Side-chain substitutions in a minibinder against a Campylobacter DUF4878 protein

The site on this DUF4878 domain-containing protein from Campylobacter posed a problem of mixed chemistry. Its helices presented nonpolar side chains among lysines and glutamates, while the neighboring strands and loops carried a cluster of carboxylates and backbone groups able to hydrogen-bond. A binder had to cover the greasy surface without leaving buried polar groups unpaired. All structures and binding outcomes described here were computed, and none was measured.

Target sequence: MKFTRLLLIAILTFFITCGQESAEDVALNAIKALISGNDKKLSEYFALDEVTKSQGEQSAIKSKLKETSQELQEKIAKNGGLKDILVLNSTDEDDGIVVEINMLFNNQNSEKSQVKLEKIDGRWAVSF

Starting minibinder, 63 residues: DERKERARRFARRSVARAEEEKKNGDGNNGNFFLQLYASFYDLLYDDDDDADLIRRAIAVARS

Backbone model:
Amino acid sequence: MKFTRLLLIAILTFFITCGQESAEDVALNAIKALISGNDKKLSEYFALDEVTKSQGEQSAIKSKLKETSQELQEKIAKNGGLKDILVLNSTDEDDGIVVEINMLFNNQNSEKSQVKLEKIDGRWAVSF
Amino acid sequence: DERKERARRFARRSVARAEEEKKNGDGNNGNFFLQLYASFYDLLYDDDDDADLIRRAIAVARS
């Protein structure tokens, strides 16, 4: 009896926790999706269905994401590979969050980026 | 509208920060998101008043 109720509570907690990503997690995972070229995750993290007005506009944006993914992969390779991706800070701005990310490369070079996120339909997404 | 104005403010801050970091000789300037952001802004809003902002963003990203 008690074990069964504890298991059900654990399962419910797990689903609630897994159903929402923080702004910092979305920023990190959007960069990881760029690195991997995962079109489905890019569409989701960049909220393309929600922010574009037409299929032509969405297609143009997807083409730019693919170009950026390729450039990022080339930069990573030039620097000997990616060592780590870290959140440096996050700041509330203009009803959203700006997350500062540092990509550390194996040759000890690094690149900082600022990612703007807004809440769209209760989920964080990269905004433009 | 409100989303466009927020995006413009963020783009201006991001370009200014990147220009300042380049001026200080920091060879590790982040530019891939700035270039992406400028391209998306131009595609989504298509406003002639923002042409200078887009050019500055691209110039900083390429340096």

The binder met the target with its first two helices and the loop between them. Each mutant was made from, and compared with, the parent sequence, meaning the best design at that point.

1. Within the binder, methionine in place of Tyr45 decreased predicted affinity for the target. In the second helix, the tyrosine had rested against target Phe128 and hydrogen-bonded to its backbone. The mutant could not be placed reliably on the target. Methionine has neither the ring nor the hydroxyl, so either loss could have mattered. Tyr45 stayed.

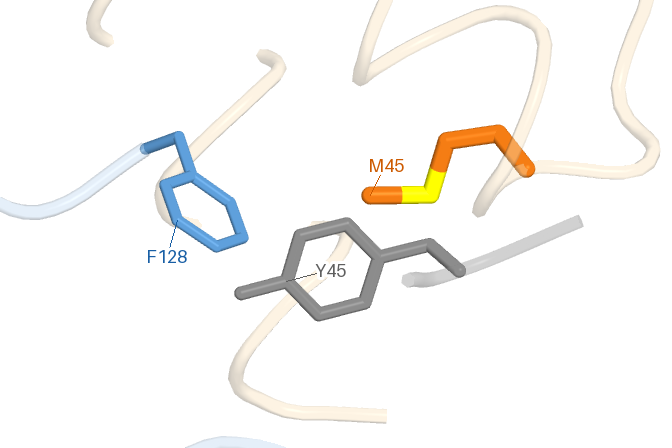
Methionine in place of Tyr45 near target Phe128, with the old side chain in gray, the new one in orange and the target in blue. Dashes in these pictures mark polar contacts in a single prediction; the text follows the consensus of the predictions, so the two can differ.

2. Our calculations indicated that tyrosine in place of Arg6, in the first helix, disfavored complex formation. The arginine had touched target Asp94 and formed a salt bridge with target Glu118, despite the like charge of target Lys116 nearby. No dependable binding mode emerged for the mutant. The charge pair was probably worth more than relief from that repulsion, and Arg6 was retained.

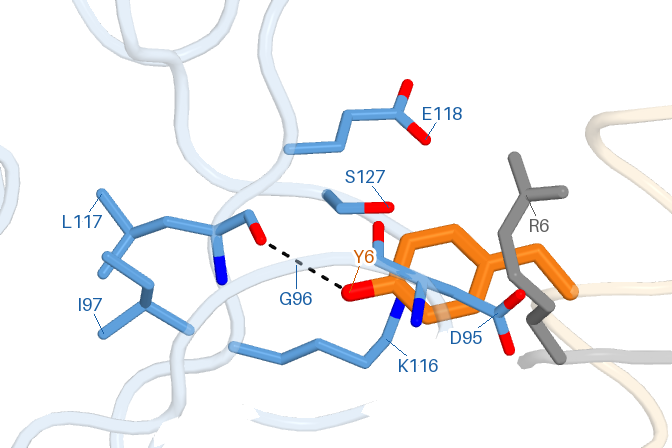
Tyrosine in place of Arg6, with target Asp95, Lys116, Glu118 and Ser127.

3. Computed against the parent sequence, valine in place of Phe40 was positive for binding. From the second helix, the ring had contacted target Phe46, Ile61, Lys64, Leu65 and Phe128, of which valine kept Ile61, Lys64 and Phe128. Binder Asn31 gained a hydrogen bond to target Gln114, while binder Gly30 lost its backbone bond to target Lys112. The smaller side chain may have let the helix settle more comfortably, although the contacts alone did not explain the gain. Val40 was carried forward.

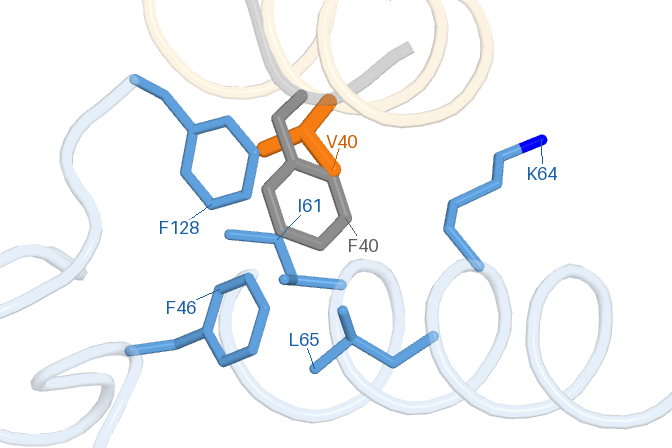
Valine in place of Phe40, with target Phe46, Ile61, Lys64, Leu65 and Phe128.

4. Valine in place of Arg13 lowered the binder's predicted affinity. This first-helix arginine had formed salt bridges with target Glu93 and Asp94, and without it the modelled complex was uncertain. A short, neutral side chain presumably had little to offer that acidic patch. The parent sequence was unchanged.

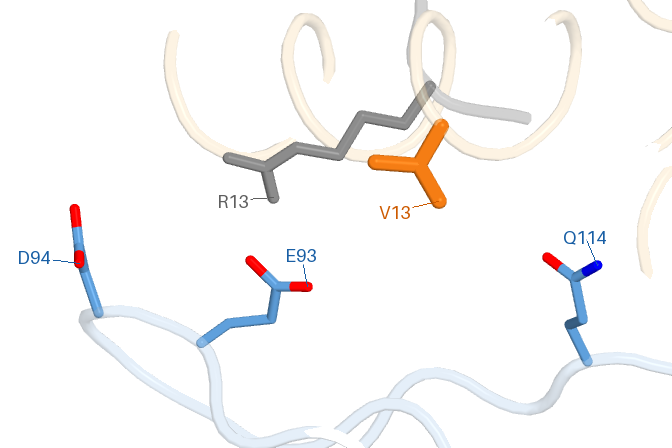
Valine in place of Arg13, with target Glu93, Asp94 and Gln114.

5. Our calculations indicated that methionine in place of Glu21, together with asparagine in place of Leu44, disfavored complex formation. Binder Glu21, in the first helix, had sat near the like charge of target Glu100. Binder Leu44, in the second, had lain against target Glu57, Ile61 and Phe128. The mutant had no trustworthy placement. Losing nonpolar contact may have outweighed any easing of repulsion, but the effects were not separable, and neither substitution was kept.

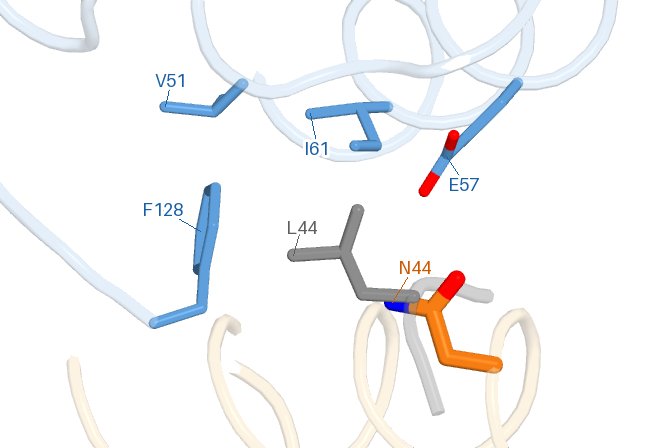
Asparagine in place of Leu44, with target Val51, Glu57, Ile61 and Phe128.

6. Phenylalanine in place of Val40 and glutamate in place of Tyr41 were computed together against the parent sequence, and the outcome was strongly negative for binding. In the second helix, the valine had contacted target Ile61, Lys64 and Phe128, whereas the tyrosine had only grazed that same Phe128. No reliable complex was obtained. Restoring Phe40 reversed an earlier gain and probably explained some of the decline. A carboxylate near an aromatic surface may have added to it. Both substitutions were dropped.

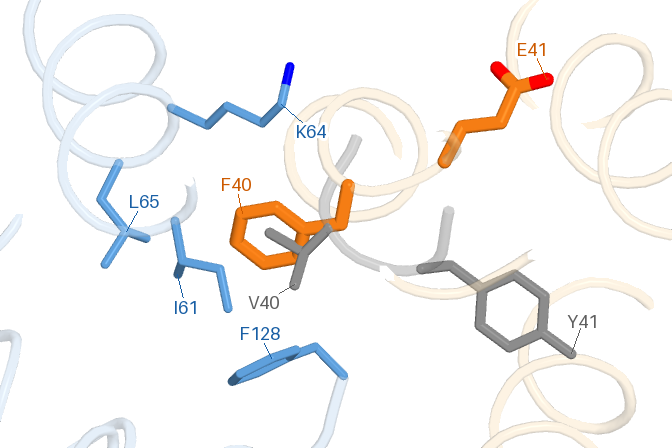
Phenylalanine in place of Val40 and glutamate in place of Tyr41, with target Ile61, Lys64, Leu65 and Phe128.

7. Within the binder's loop, glutamine in place of Asn29 greatly increased predicted affinity. Asparagine had contacted only target Ser110. Glutamine lay against target Lys75, Asn79, Phe105, Asn109, Ser110 and Glu111, hydrogen-bonding to Asn79 through its side chain and to Lys75 and the Ser110 backbone through its main chain. Binder Gly27 also gained a backbone bond to target Ser110, and binder Asn31 switched its hydrogen bond from target Gln114 to Ser113. The extra methylene apparently let the amide reach a partner and seat the loop, outweighing a lost salt bridge between binder Arg17 and target Glu93. Gln29 entered the parent sequence.

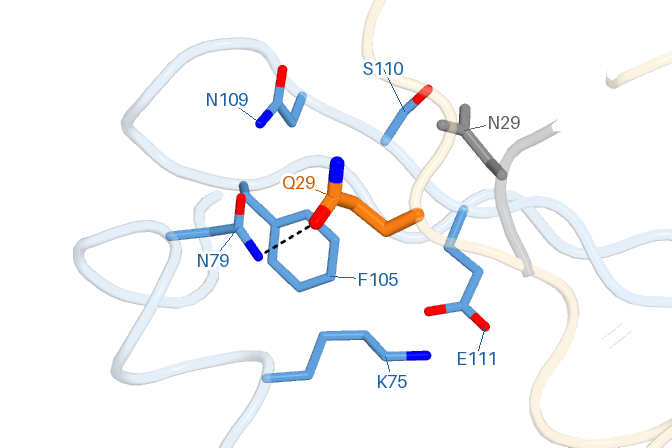
Glutamine in place of Asn29, with target Lys75, Asn79, Phe105, Asn109, Ser110 and Glu111.

8. Our calculations indicated that valine in place of Phe10, with threonine in place of Ser39, strongly disfavored complex formation. The first-helix phenylalanine had covered Val98, Gln114 and Lys116 on the target's strands, and the second-helix serine had touched target Lys64. The mutant's position on the target was unresolved. Valine may have been too short to span the strands, and both new residues were beta-branched, which tends to suit helices poorly. This mutant could not apportion the loss, and it was set aside.

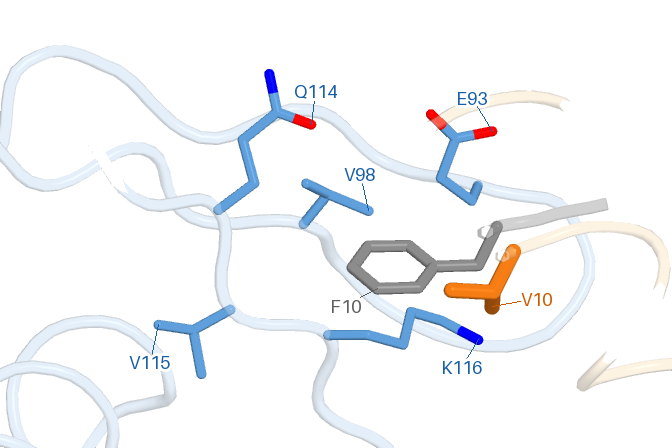
Valine in place of Phe10, with target Val98, Gln114, Val115 and Lys116.

9. Computed against the parent sequence, glutamine in place of Ser14 was negative for binding. This first-helix serine had only brushed target Gln114. Glutamine made fuller contact there, and binder Leu44 gained contact with target Ile61. However, binder Gly27 lost its backbone bond to target Ser110, and binder Arg6 and Gln29 lost packing against target Asp95 and Lys75, respectively. The added bulk may have shifted the binder at the loop's expense. Ser14 stayed.

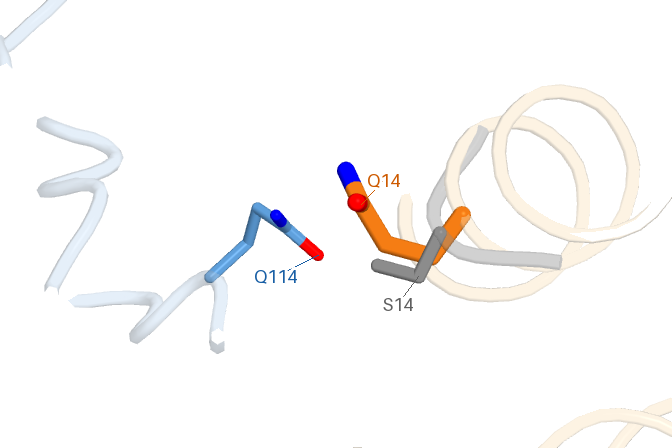
Glutamine in place of Ser14, with target Gln114.

10. Within the second helix, serine in place of Phe32 and isoleucine in place of Leu43 together increased predicted affinity. The ring had contacted target Ile31, Leu72, Met103, Glu111 and Ser113. Serine kept the contact with target Leu72 and a backbone hydrogen bond to target Glu111, and added side-chain hydrogen bonds to target Lys75 and Glu111. Isoleucine retained leucine's contacts with target Ala60 and Ile61 and also reached Lys64. Elsewhere, binder Phe10 gained target Val115, binder Phe33 gained target Leu34, and binder Asn31 bonded to the backbone of target Lys112. A small hydroxyl plausibly suited the charged rim of the site, but neither substitution could be credited alone. Both were carried forward.

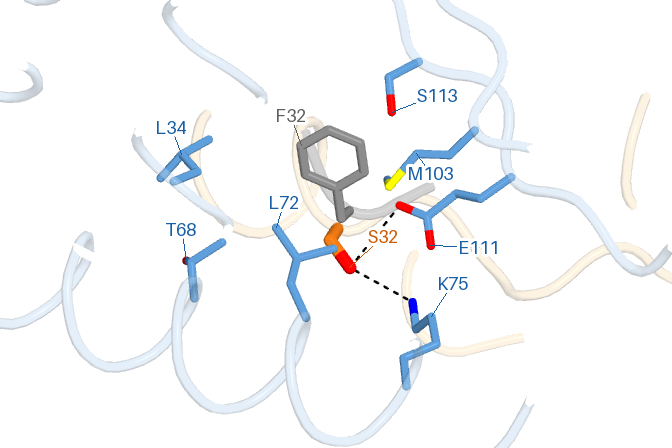
Serine in place of Phe32, with target Leu72, Lys75, Met103, Glu111 and Ser113.

11. Our calculations indicated that lysine in place of Phe33 strongly disfavored complex formation. This second-helix ring had nestled among target Leu34, Phe46, Val115 and Val126, and the mutant yielded no convincing bound arrangement. The likely cost was losing the ring's packing while bringing a charge into a nonpolar pocket. Phe33 was retained.

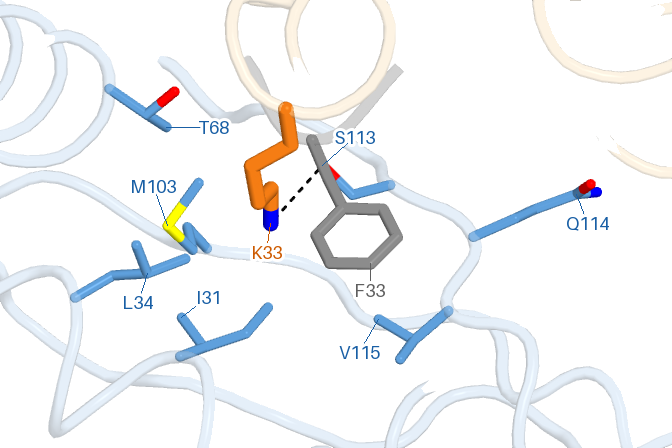
Lysine in place of Phe33, with target Ile31, Leu34, Met103 and Val115.

12. Computed against the parent sequence, glycine in place of Asn28 was essentially flat for binding. Either residue at this loop position only skimmed target Ser110, suggesting that the amide contributed little. Binder Arg17 gained a hydrogen bond to target Gln114, while binder Gly27 lost its backbone bond to target Ser110, and binder Phe10 and Gln29 lost packing against target Val115 and Lys75, respectively. The parent sequence stood.

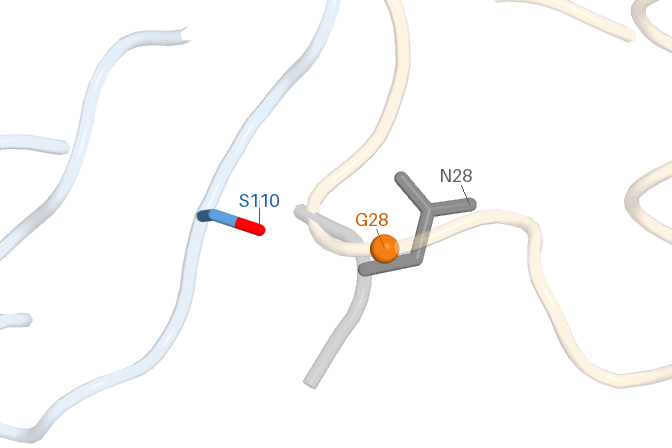
Glycine in place of Asn28, with target Ser110.

13. Leucine in place of Gly27, combined with glutamine in place of Leu36, sharply decreased the binder's predicted affinity. The loop glycine had bonded backbone to backbone with target Ser110, whereas its replacement made no persistent contact. In the second helix, Leu36 had lain among target Leu34, Phe46, Lys64, Leu65 and Thr68, and glutamine kept only Leu65. Losses elsewhere included the salt bridge from binder Glu21 to target Lys112. A less flexible loop, an amide on a largely nonpolar surface, or both could have been responsible. Neither substitution was kept.

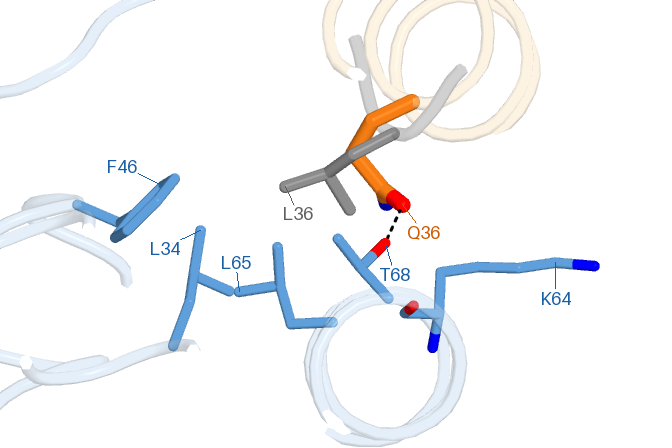
Glutamine in place of Leu36, with target Leu34, Phe46, Lys64, Leu65 and Thr68.

14. Our calculations indicated that leucine in place of Asn28, with tyrosine in place of Gly30, strongly disfavored complex formation. Both original loop residues had made only glancing contact. The leucine now met target Lys75 and Phe105 and formed a backbone bond with target Ser110, while the tyrosine hydrogen-bonded to target Glu71 and, through its backbone, to target Lys75. In exchange, binder Gly27 and Gln29 lost their backbone bonds to target Ser110 and Lys75, respectively, and binder Arg6 lost a salt bridge to target Asp95. The new contacts seemed to displace a more favorable loop arrangement, and the mutant was dropped.

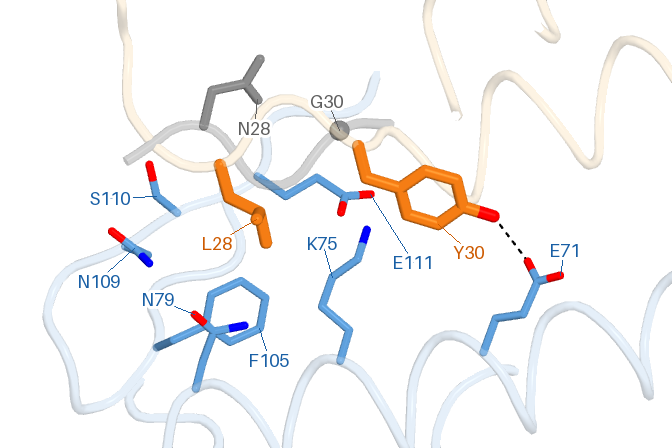
Tyrosine in place of Gly30 and leucine in place of Asn28, with target Glu71, Lys75, Phe105 and Ser110.

15. Computed against the parent sequence, glutamate in place of Ala7 was strongly negative for binding. The first-helix alanine had scarcely reached target Lys116 and Phe128. Glutamate formed a salt bridge with that lysine, hydrogen-bonded to target Ser127 and contacted target Phe128, but it also approached the like charge of target Glu118. Binder Glu21 lost its salt bridge to target Lys112, and binder Phe10 and Asn31 lost packing against target Val115 and Ser113, respectively. Repulsion and crowding probably cost more than the new bonds returned. Ala7 stayed.

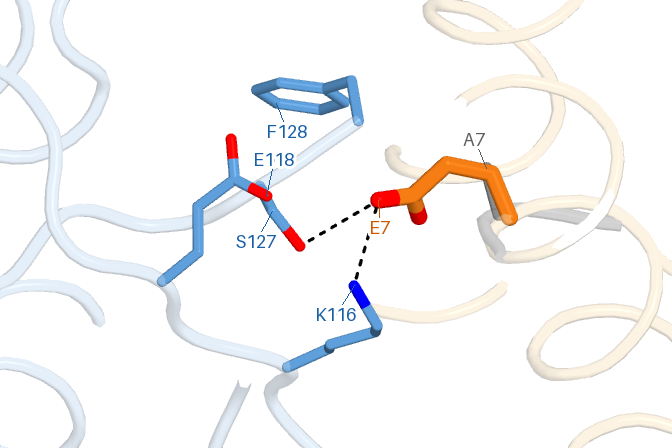
Glutamate in place of Ala7, with target Lys116, Glu118, Ser127 and Phe128.

16. Within the first helix, alanine in place of Phe10 greatly decreased predicted affinity. The ring had spanned target Val98, Gln114, Val115 and Lys116, and without it no well-defined complex emerged. This single substitution suggested that the strand surface needed a broad side chain, consistent with the decline of mutant 8, which carried valine here. Phe10 was retained.

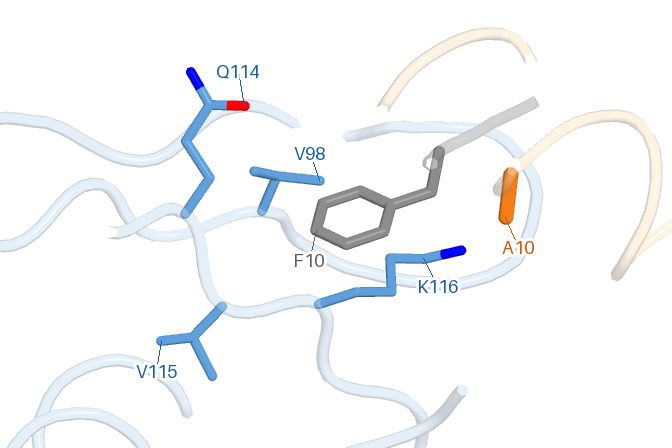
Alanine in place of Phe10, with target Val98, Gln114, Val115 and Lys116.

The best design overall was mutant 10: DERKERARRFARRSVARAEEEKKNGDGNQGNSFLQLYASVYDILYDDDDDADLIRRAIAVARS

It carried glutamine in place of Asn29, serine in place of Phe32, valine in place of Phe40 and isoleucine in place of Leu43. Its predicted binding was far better than that of the starting design, and its interface was modelled with confidence.

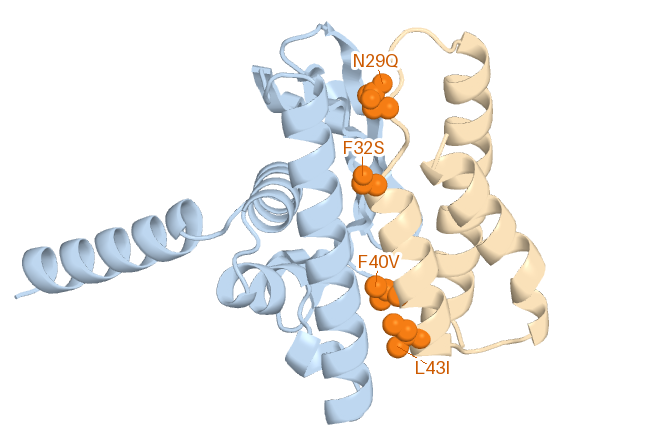
The whole final complex, with the target in pale blue, the binder in pale orange and the side chains that differ from the start as orange spheres.

Along the binder's first helix, the predictions favored a large aromatic residue at position 10 to cover the target's strands, flanked by arginines at 6 and 13 facing target Glu93, Asp94, Asp95 and Glu118. Binder Arg9, Arg17 and Glu21 also formed salt bridges, though none was varied alone. Small residues fared better at positions 7 and 14 than the longer polar ones tried.

In the binder's loop, the predictions favored glutamine at 29, long enough to reach target Asn79, and a backbone able to pair with target Ser110. In the second helix, they favored phenylalanine at 33 in the nonpolar pocket, tyrosine at 45 against target Phe128, and compact valine over phenylalanine at 40. Support for serine at 32, isoleucine at 43, leucines at 36 and 44 and the loop glycines at 27 and 30 came only from paired substitutions.

The predictions argued against removing the arginines at 6 or 13, shrinking position 10, putting a positive charge at 33 or adding a carboxylate beside target Glu118. They also disfavored several larger side chains that gained local contacts while loosening others, so a new contact was best judged by what happened across the whole interface.